User: The target is the Holliday junction branch migration complex subunit RuvA, from Acidobacteriota.

Target sequence: MIGRLSGRIAELGPGEVVVDAGGVGYEIRVPVSAHAWLAGRPEATLYVHTHVREDQIALFGFPTRSERDTFRSLIAVSGVGPRTALALLSGLTPLDLAAAIEGEQWRRLAAVPGIGRRTAERLIVELKGKLGAGTGASGGVREDAVSALVNLGYSVKDAEAAVAEVLRTDGELGLDQLLPRVLKLLVR

Starting minibinder: SLKEFLEELARSDDPDVETLFRYAARELIEMVREGGGESSEERRRRMEEIERRYRAAYRAIRA

In silico complex, binder last:
């Protein structure tokens, strides 16, 4: 099973990348939203799900472990295949998806192309309580955000105050949401 | 600088720029989490590389 690949970006297209690792070009399917993340990179590390079917092996790649793990949870739902799961992750972050599921926001899920109401409701029933809505910022995310801001050149005092304010106002957030919101606060 | 670039991205309401901003910010945090033994100079070089790559992606969005 291939769980992670690091290599040179040999080819890049919408929803697909070829990563050269050790002289082997791996064709990896990715969320369309990952195209911006991959663009202009000479190399990348992707978290991979190896999907084995009787007639093929397919690789699905994600910039973060959280996205890959969410993908695995999605495809475990009856009636949800890899294509549907990629569409969901192209339209929603793992945090947004968890929030939509815990809030039973089937319309938000059904707004994703290829997702109907029935599939959206099945996702909610099957995944509610399992994606851990609100599990964002425990275990050092605040410290990591403060450290990132300090590395950018903000004072420790300003960084700590801004991070605390965002967490107080917006509640627990994942790493992919926290720093952008703190930066938006700091630039106003 | 990366700081100035991210501040520029943070001011935008364009959804494509917002997505780029989230990925750039995520990469910076991952650098911080991984880089416990790095020198200040090594960290600065990695930040400059992040900036170069995301500025190129930003130009591609705007083209």
């Amino acid at each position: 099973m291939i769980g992670r690949l690091s290599g040179r970006i040999a080819e890049l297209g919408p929803g697909e990348v070829v990563v050269d690792a050790g002289g082997v070009g791996y064709e990896i399917r990715v969320p369309v939203s990952a195209h911006a993340w991959l663009a202009g990179r000479p190399e990348a590390t992707l978290y991979v799900h190896t999907h084995v079917r009787e007639d093929q092996i397919a690789l699905f790649g994600f910039p973060t472990r959280s996205e890959r793990d969410t993908f695995r949870s999605l495809i475990a739902v009856s009636g949800v295949g890899p294509r549907t799961a990629l569409a969901l992750l192209s339209g929603l972050t793992p945090l947004d998806l968890a929030a939509a599921i815990e809030g039973e926001q089937w319309r938000r899920l059904a707004a994703v192309p290829g997702i109907g109401r029935r599939t959206a409701e099945r996702l909610i029933v099957e995944l509610k309580g399992k994606l851990g809505a609100g599990t964002g910022a425990s275990g050092g995310v605040r410290e990591d955000a403060v450290s990132a801001l300090v590395n950018l050149g903000y004072s420790v005092k300003d960084a700590e105050a801004a991070v605390a304010e965002v967490l107080r106002t917006d509640g627990e957030l994942g790493l992919d949401q926290l720093l952008p919101r703190v930066l938006k606060l700091l630039v106003r | 600088s990366l700081k100035e670039f991210l501040e520029e991205l943070a001011r935008s309401d364009d959804p494509d720029v917002e997505t780029l901003f989230r990925y750039a910010a995520r990469e910076l945090i991952e650098m911080v989490r991984e880089g416990g033994g790095e020198s200040s100079e090594e960290r600065r070089r990695r930040m400059e590389e992040i900036e170069r790559r995301y500025r190129a992606a930003y130009r591609a969005i705007r083209a």

All structures and binding effects here are computed predictions, not measurements.

Can the binder mutations F21S+E27D be regarded as beneficial for engaging the target?

Advisor: Yes, they are predicted to help, making this variant the current lead. In helix 2, Ser21 gives up Phe21's packing against target Pro180, Leu183 and Lys184, while Asp27 keeps the salt bridge to target Arg41. Lys184 gains bonds to the binder's Asp13 and the backbone of Ala10 and Ser12, which may outweigh the lost packing.

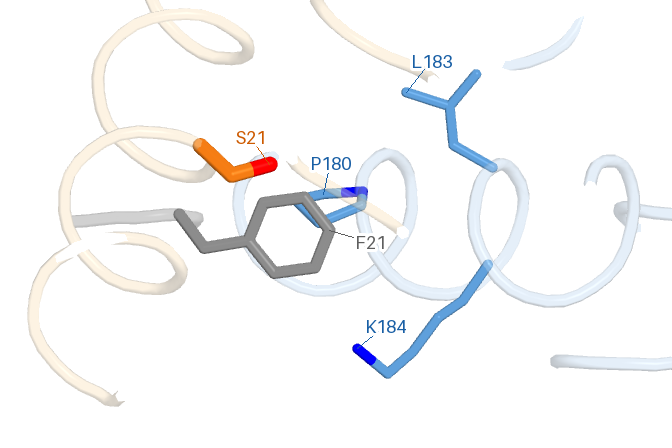
F21S beside target Pro180, Leu183 and Lys184, with the old side chain gray, the new one orange and target residues blue. Throughout, dashed lines are the polar contacts of just the one model drawn; the description keeps to bonds found in a majority of the models.

User: Judge the E18R+T19H+A60R variant: does binding drop?

Advisor: Yes, predicted binding drops. His19 in helix 2 reaches target Ser33 and Arg60 in helix 3 reaches target Ala39, while position 18 still has no stable partner. Both backbone hydrogen bonds to target Lys184 disappear, perhaps costing more than the additions provide.

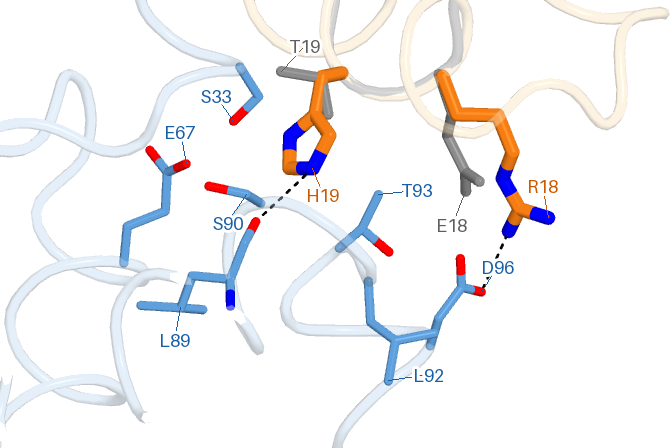
T19H and E18R near target Ser33, Leu89 and Thr93, with the old binder overlaid on the new pose.

User: Predict the consequence of A25P+Y54F for target engagement.

Advisor: Probably weaker engagement, and the binder cannot be reliably placed. Ala25 rested against target Leu179 and Pro180, and proline could distort helix 2 there. Phenylalanine lacks the hydroxyl through which Tyr54, in helix 3, bonded to target Arg41. Either could be responsible.

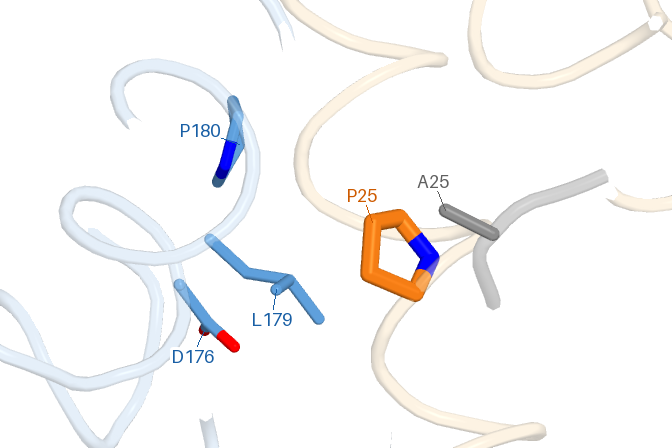
A25P near target Asp176, Leu179 and Pro180.

User: What verdict would you give E34D+R43M?

Advisor: Neutral; predicted binding is about flat, so the current lead stays. Position 34 has no lasting target contact either way. Met43 in helix 3 only grazes target Asn151, to which Arg43 hydrogen-bonded, suggesting that bond is dispensable.

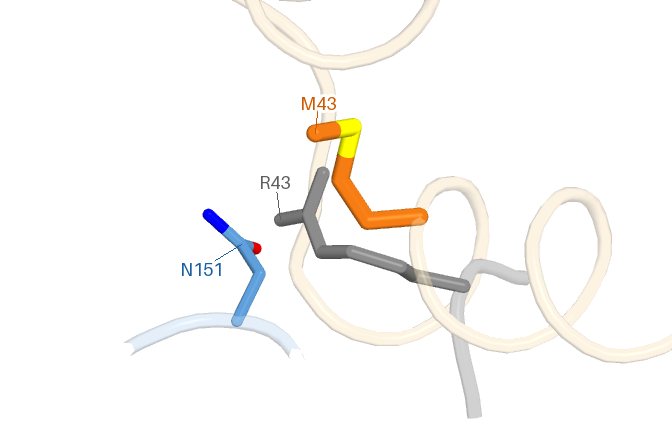
R43M beside target Asn151.

User: Can K3R+R26H+V32L be considered beneficial?

Advisor: Yes, predicted binding improves, and this becomes the current lead. Arg3 in helix 1 still lies against target Leu152 and Tyr154 and adds a hydrogen bond to the target's Gly153 backbone. In helix 2, position 26 moves from target Trp37 to Thr64, and Leu32 trades target Ser147 for Asn151 while keeping Ala148. Arginine's longer reach may help, but the credit cannot be divided.

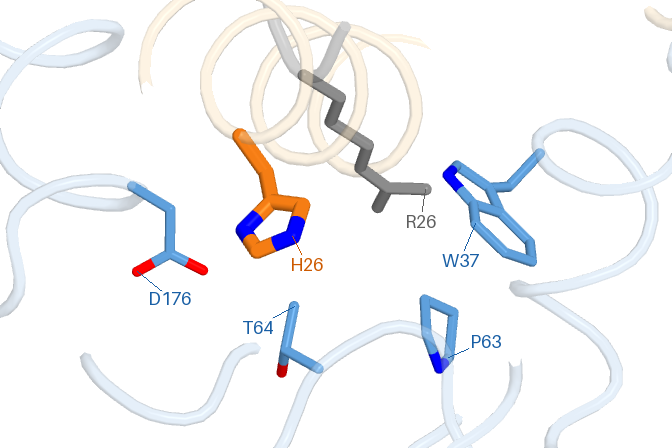
R26H among target Trp37, Pro63, Thr64 and Asp176.

User: Judge A25K: does binding drop?

Advisor: Yes, it is predicted to drop sharply, with no dependable bound arrangement. Ala25 fitted against target Leu179 and Pro180, and a long, charged lysine probably cannot be accommodated on that nonpolar surface.

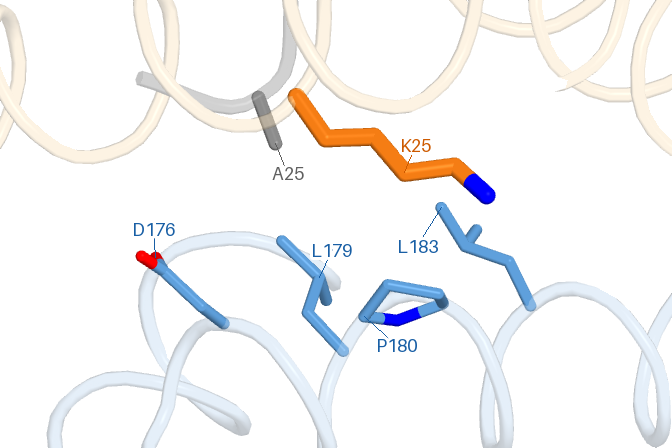
A25K near target Asp176, Leu179, Pro180 and Leu183.

User: What do you predict for L2V+I29S?

Advisor: Probably weaker engagement. Val2 in helix 1 still meets target Leu152, but in helix 2, Ser29 keeps only target Leu175, whereas isoleucine also covered Leu179. Binder Leu6 loses target Leu183 too. Thinner hydrophobic coverage is a plausible cause.

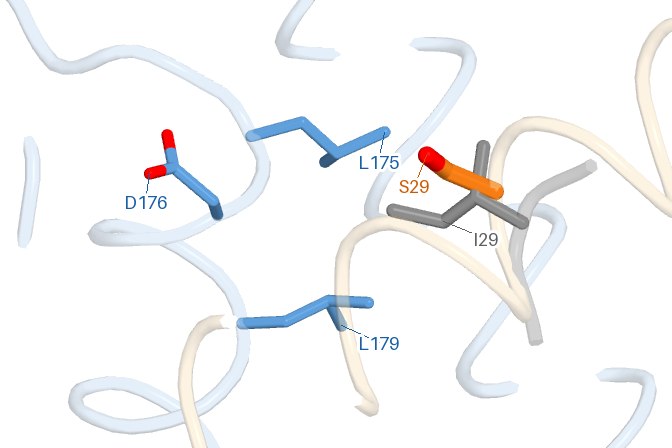
I29S beside target Leu175, Asp176 and Leu179.

User: What is your verdict on L6F+Y23G+A60L?

Advisor: Unfavourable; modelled binding goes down. Phe6 preserves helix 1's contacts with target Leu152 and Leu183, and Leu60 loses only a faint touch on target Ala39. Gly23 forfeits tyrosine's packing against target Trp37, Pro63 and Glu67, plus its hydrogen bond to Glu67. Glycine may also loosen helix 2, making it the likeliest cause.

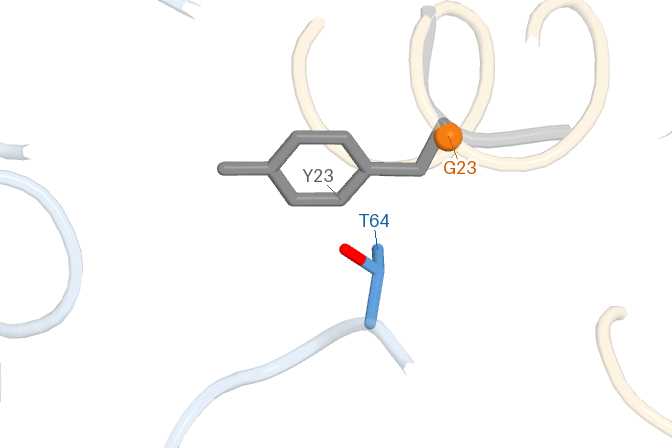
Y23G near target Thr64, with the old binder overlaid on the new pose.

User: Can S21F+Y54T be regarded as beneficial?

Advisor: No, the pair is predicted to be detrimental. Phe21 regains target Pro180, Leu183 and Lys184, and Lys184 switches its salt bridge from binder Asp13 to Glu18. The short Thr54 loses tyrosine's hydrogen bonds to target Trp37 and Arg41 and its packing on Trp37, which may be the decisive cost.

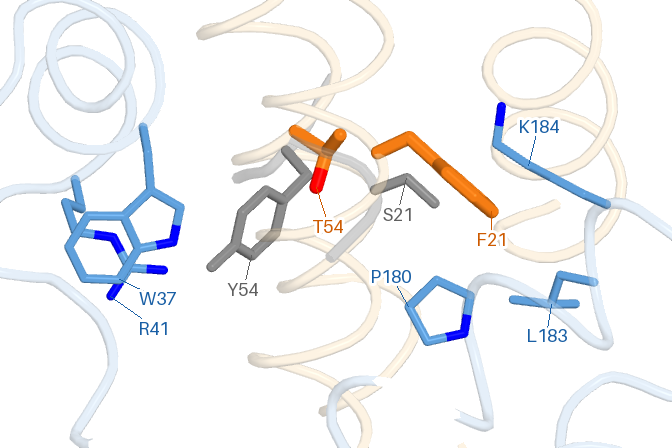
S21F and Y54T with target Trp37, Arg41, Pro180, Leu183 and Lys184.

User: Judge the D13E+S21F+L28Y variant: does binding drop?

Advisor: No, predicted binding climbs, giving a new current lead. Phe21 again covers target Pro180, Leu183 and Lys184, and binder Glu18 takes over the Lys184 salt bridge from loop position 13. In helix 2, Leu28 touched only target Leu152. Tyr28 also reaches target Ala148 and Leu179, and hydrogen-bonds to Asn151 and the Ala148 backbone. A ring with a polar tip seems suited to this mixed surface, though its contribution is not isolated.

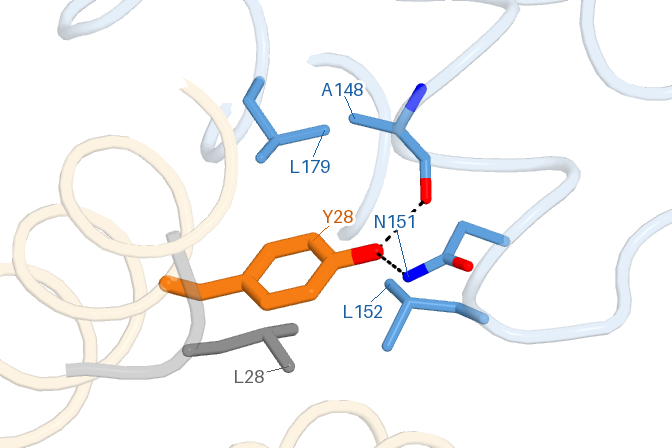
L28Y among target Ala148, Asn151, Leu152 and Leu179.

User: Predict the consequence of T19H alone.

Advisor: Probably no real change in engagement, so it is not kept. Thr19 only brushed target Ser33, whereas His19 lies against Ser33 and Thr93 and hydrogen-bonds to the target's Leu89 backbone. The contacts do not explain why no benefit follows.

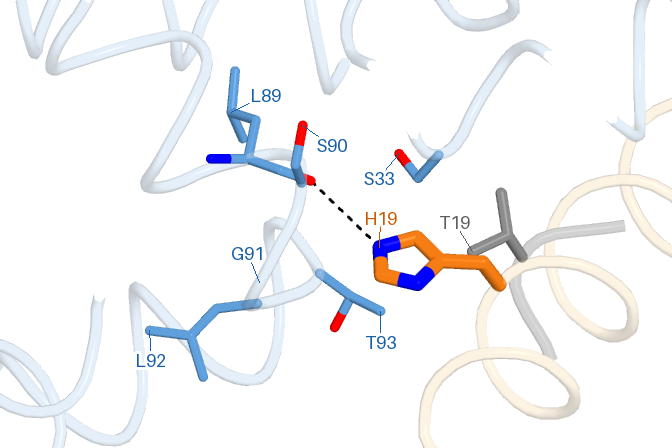
T19H near target Ser33, Leu89 and Thr93.

User: What verdict would you give A10W+R22L+I29M?

Advisor: Strongly unfavourable; predicted binding falls steeply, and the binder's placement is uncertain. Ala10 in helix 1 sat against target Lys184 and Val187, where tryptophan may be too bulky. Arg22 in helix 2 merely skimmed target Thr93, while Ile29 covered target Leu175, Asp176 and Leu179, a fit that flexible methionine might not reproduce.

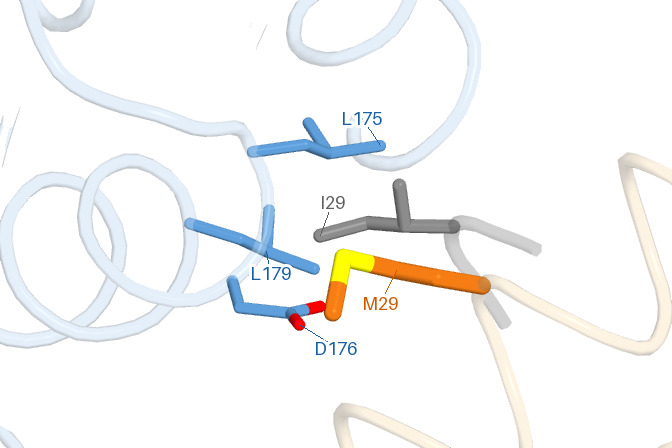
I29M near target Leu175, Asp176 and Leu179.

User: Can L6Q+I29L+R33H be considered beneficial?

Advisor: No, the prediction is highly detrimental. Gln6 keeps target Leu183 but loses Leu152. Leu29 retains isoleucine's partners, and His33 in helix 2 drops a marginal contact with target Leu175. Binder Tyr28 also loses its bond to target Asn151. Putting polar glutamine between target leucines may explain much of the decline.

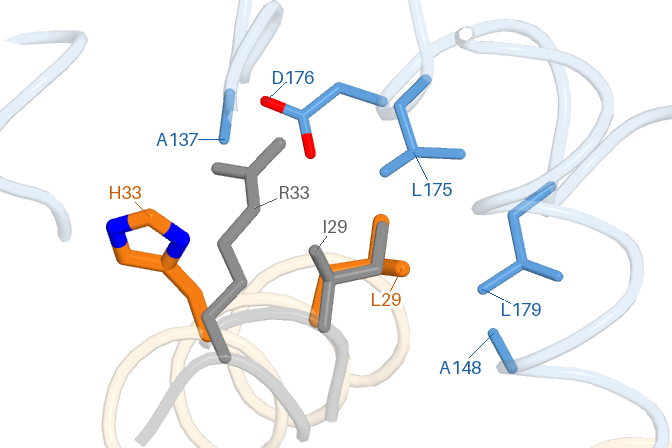
I29L and R33H near target Ala148, Leu175, Asp176 and Leu179.

User: Judge A10E+R11M+D16Y: does binding drop?

Advisor: Yes, predicted binding drops steeply, leaving no trustworthy pose. In helix 1, Ala10 and Arg11 both touched target Val187, while Asp16 in helix 2 had no consistent partner. Glutamate might crowd alanine's close fit despite the positive target Lys184 nearby, but the other mutations could contribute.

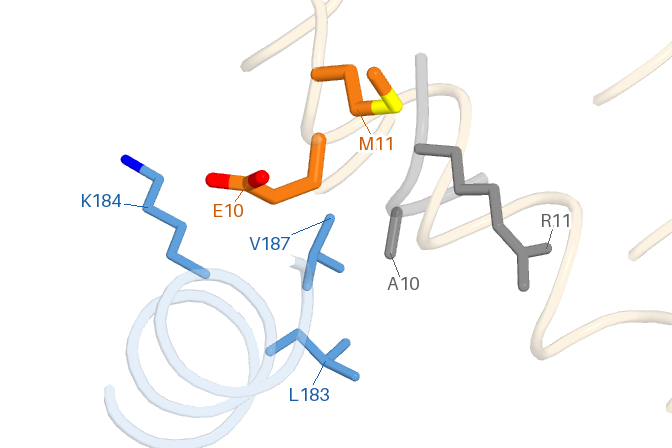
A10E and R11M near target Leu183, Lys184 and Val187.

User: Predict the consequence of A25V.

Advisor: Probably stronger engagement, making it the current lead. In the previous lead, Ala25 had lost target Leu179 and only grazed Pro180. Val25 nestles against both. Modest nonpolar bulk appears to fill the gap without lysine's length and charge or proline's backbone strain.

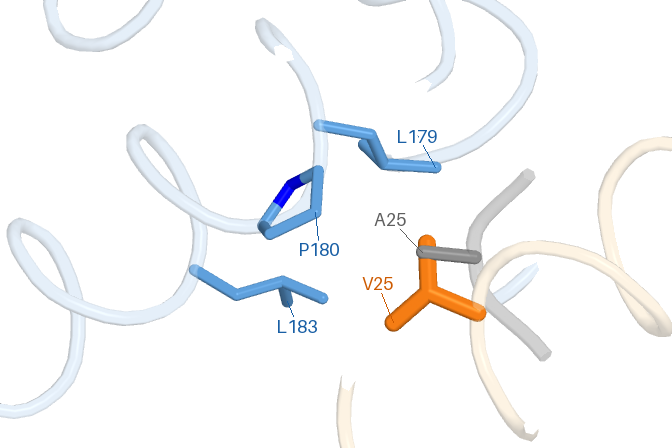
A25V beside target Leu179, Pro180 and Leu183.

User: Which design is best overall, and what does this target want?

Advisor: The A25V variant, predicted to bind far better than the start, with a confidently modelled interface. It carries K3R+D13E+A25V+R26H+E27D+L28Y+V32L, with Phe21 restored.

Final sequence: SLREFLEELARSEDPDVETLFRYAVHDYIEMLREGGGESSEERRRRMEEIERRYRAAYRAIRA

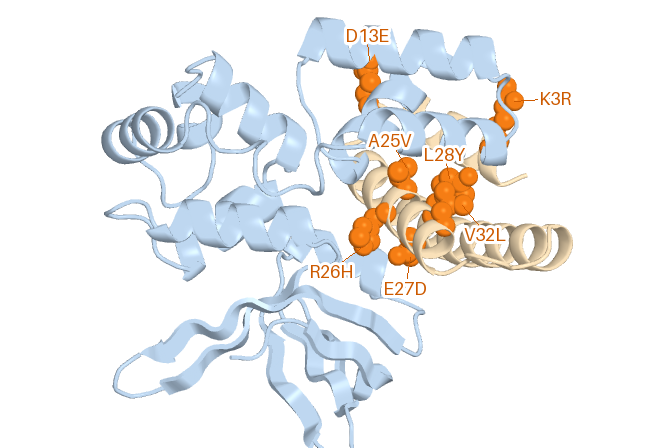
The final complex, with the target pale blue, the binder pale orange and side chains that differ from the start as orange spheres.

The predictions favor hydrophobic coverage of target Leu152, Leu175, Leu179, Pro180 and Leu183, supplied by binder Leu2, Leu6, Phe21, Val25 and Ile29. Position 21 is adaptable, since serine also featured in an improved variant. Position 25 appears to need a compact nonpolar side chain, and valine there is the only gain traced to a single mutation.

They also favor binder tyrosines that both pack and hydrogen-bond: Tyr28 at target Ala148 and Asn151, Tyr23 at Glu67 and Tyr54 at Trp37. Binder Arg3, Glu7, Glu18 and His26 add polar links to target Gly153, Tyr154, Lys184 and Asp176, respectively.

The predictions argue against lysine at binder position 25. Less certainly, because these changes came in groups, they disfavor proline at 25, large residues at 10, polar residues at 6 or 29, and removing the tyrosine at 23 or 54.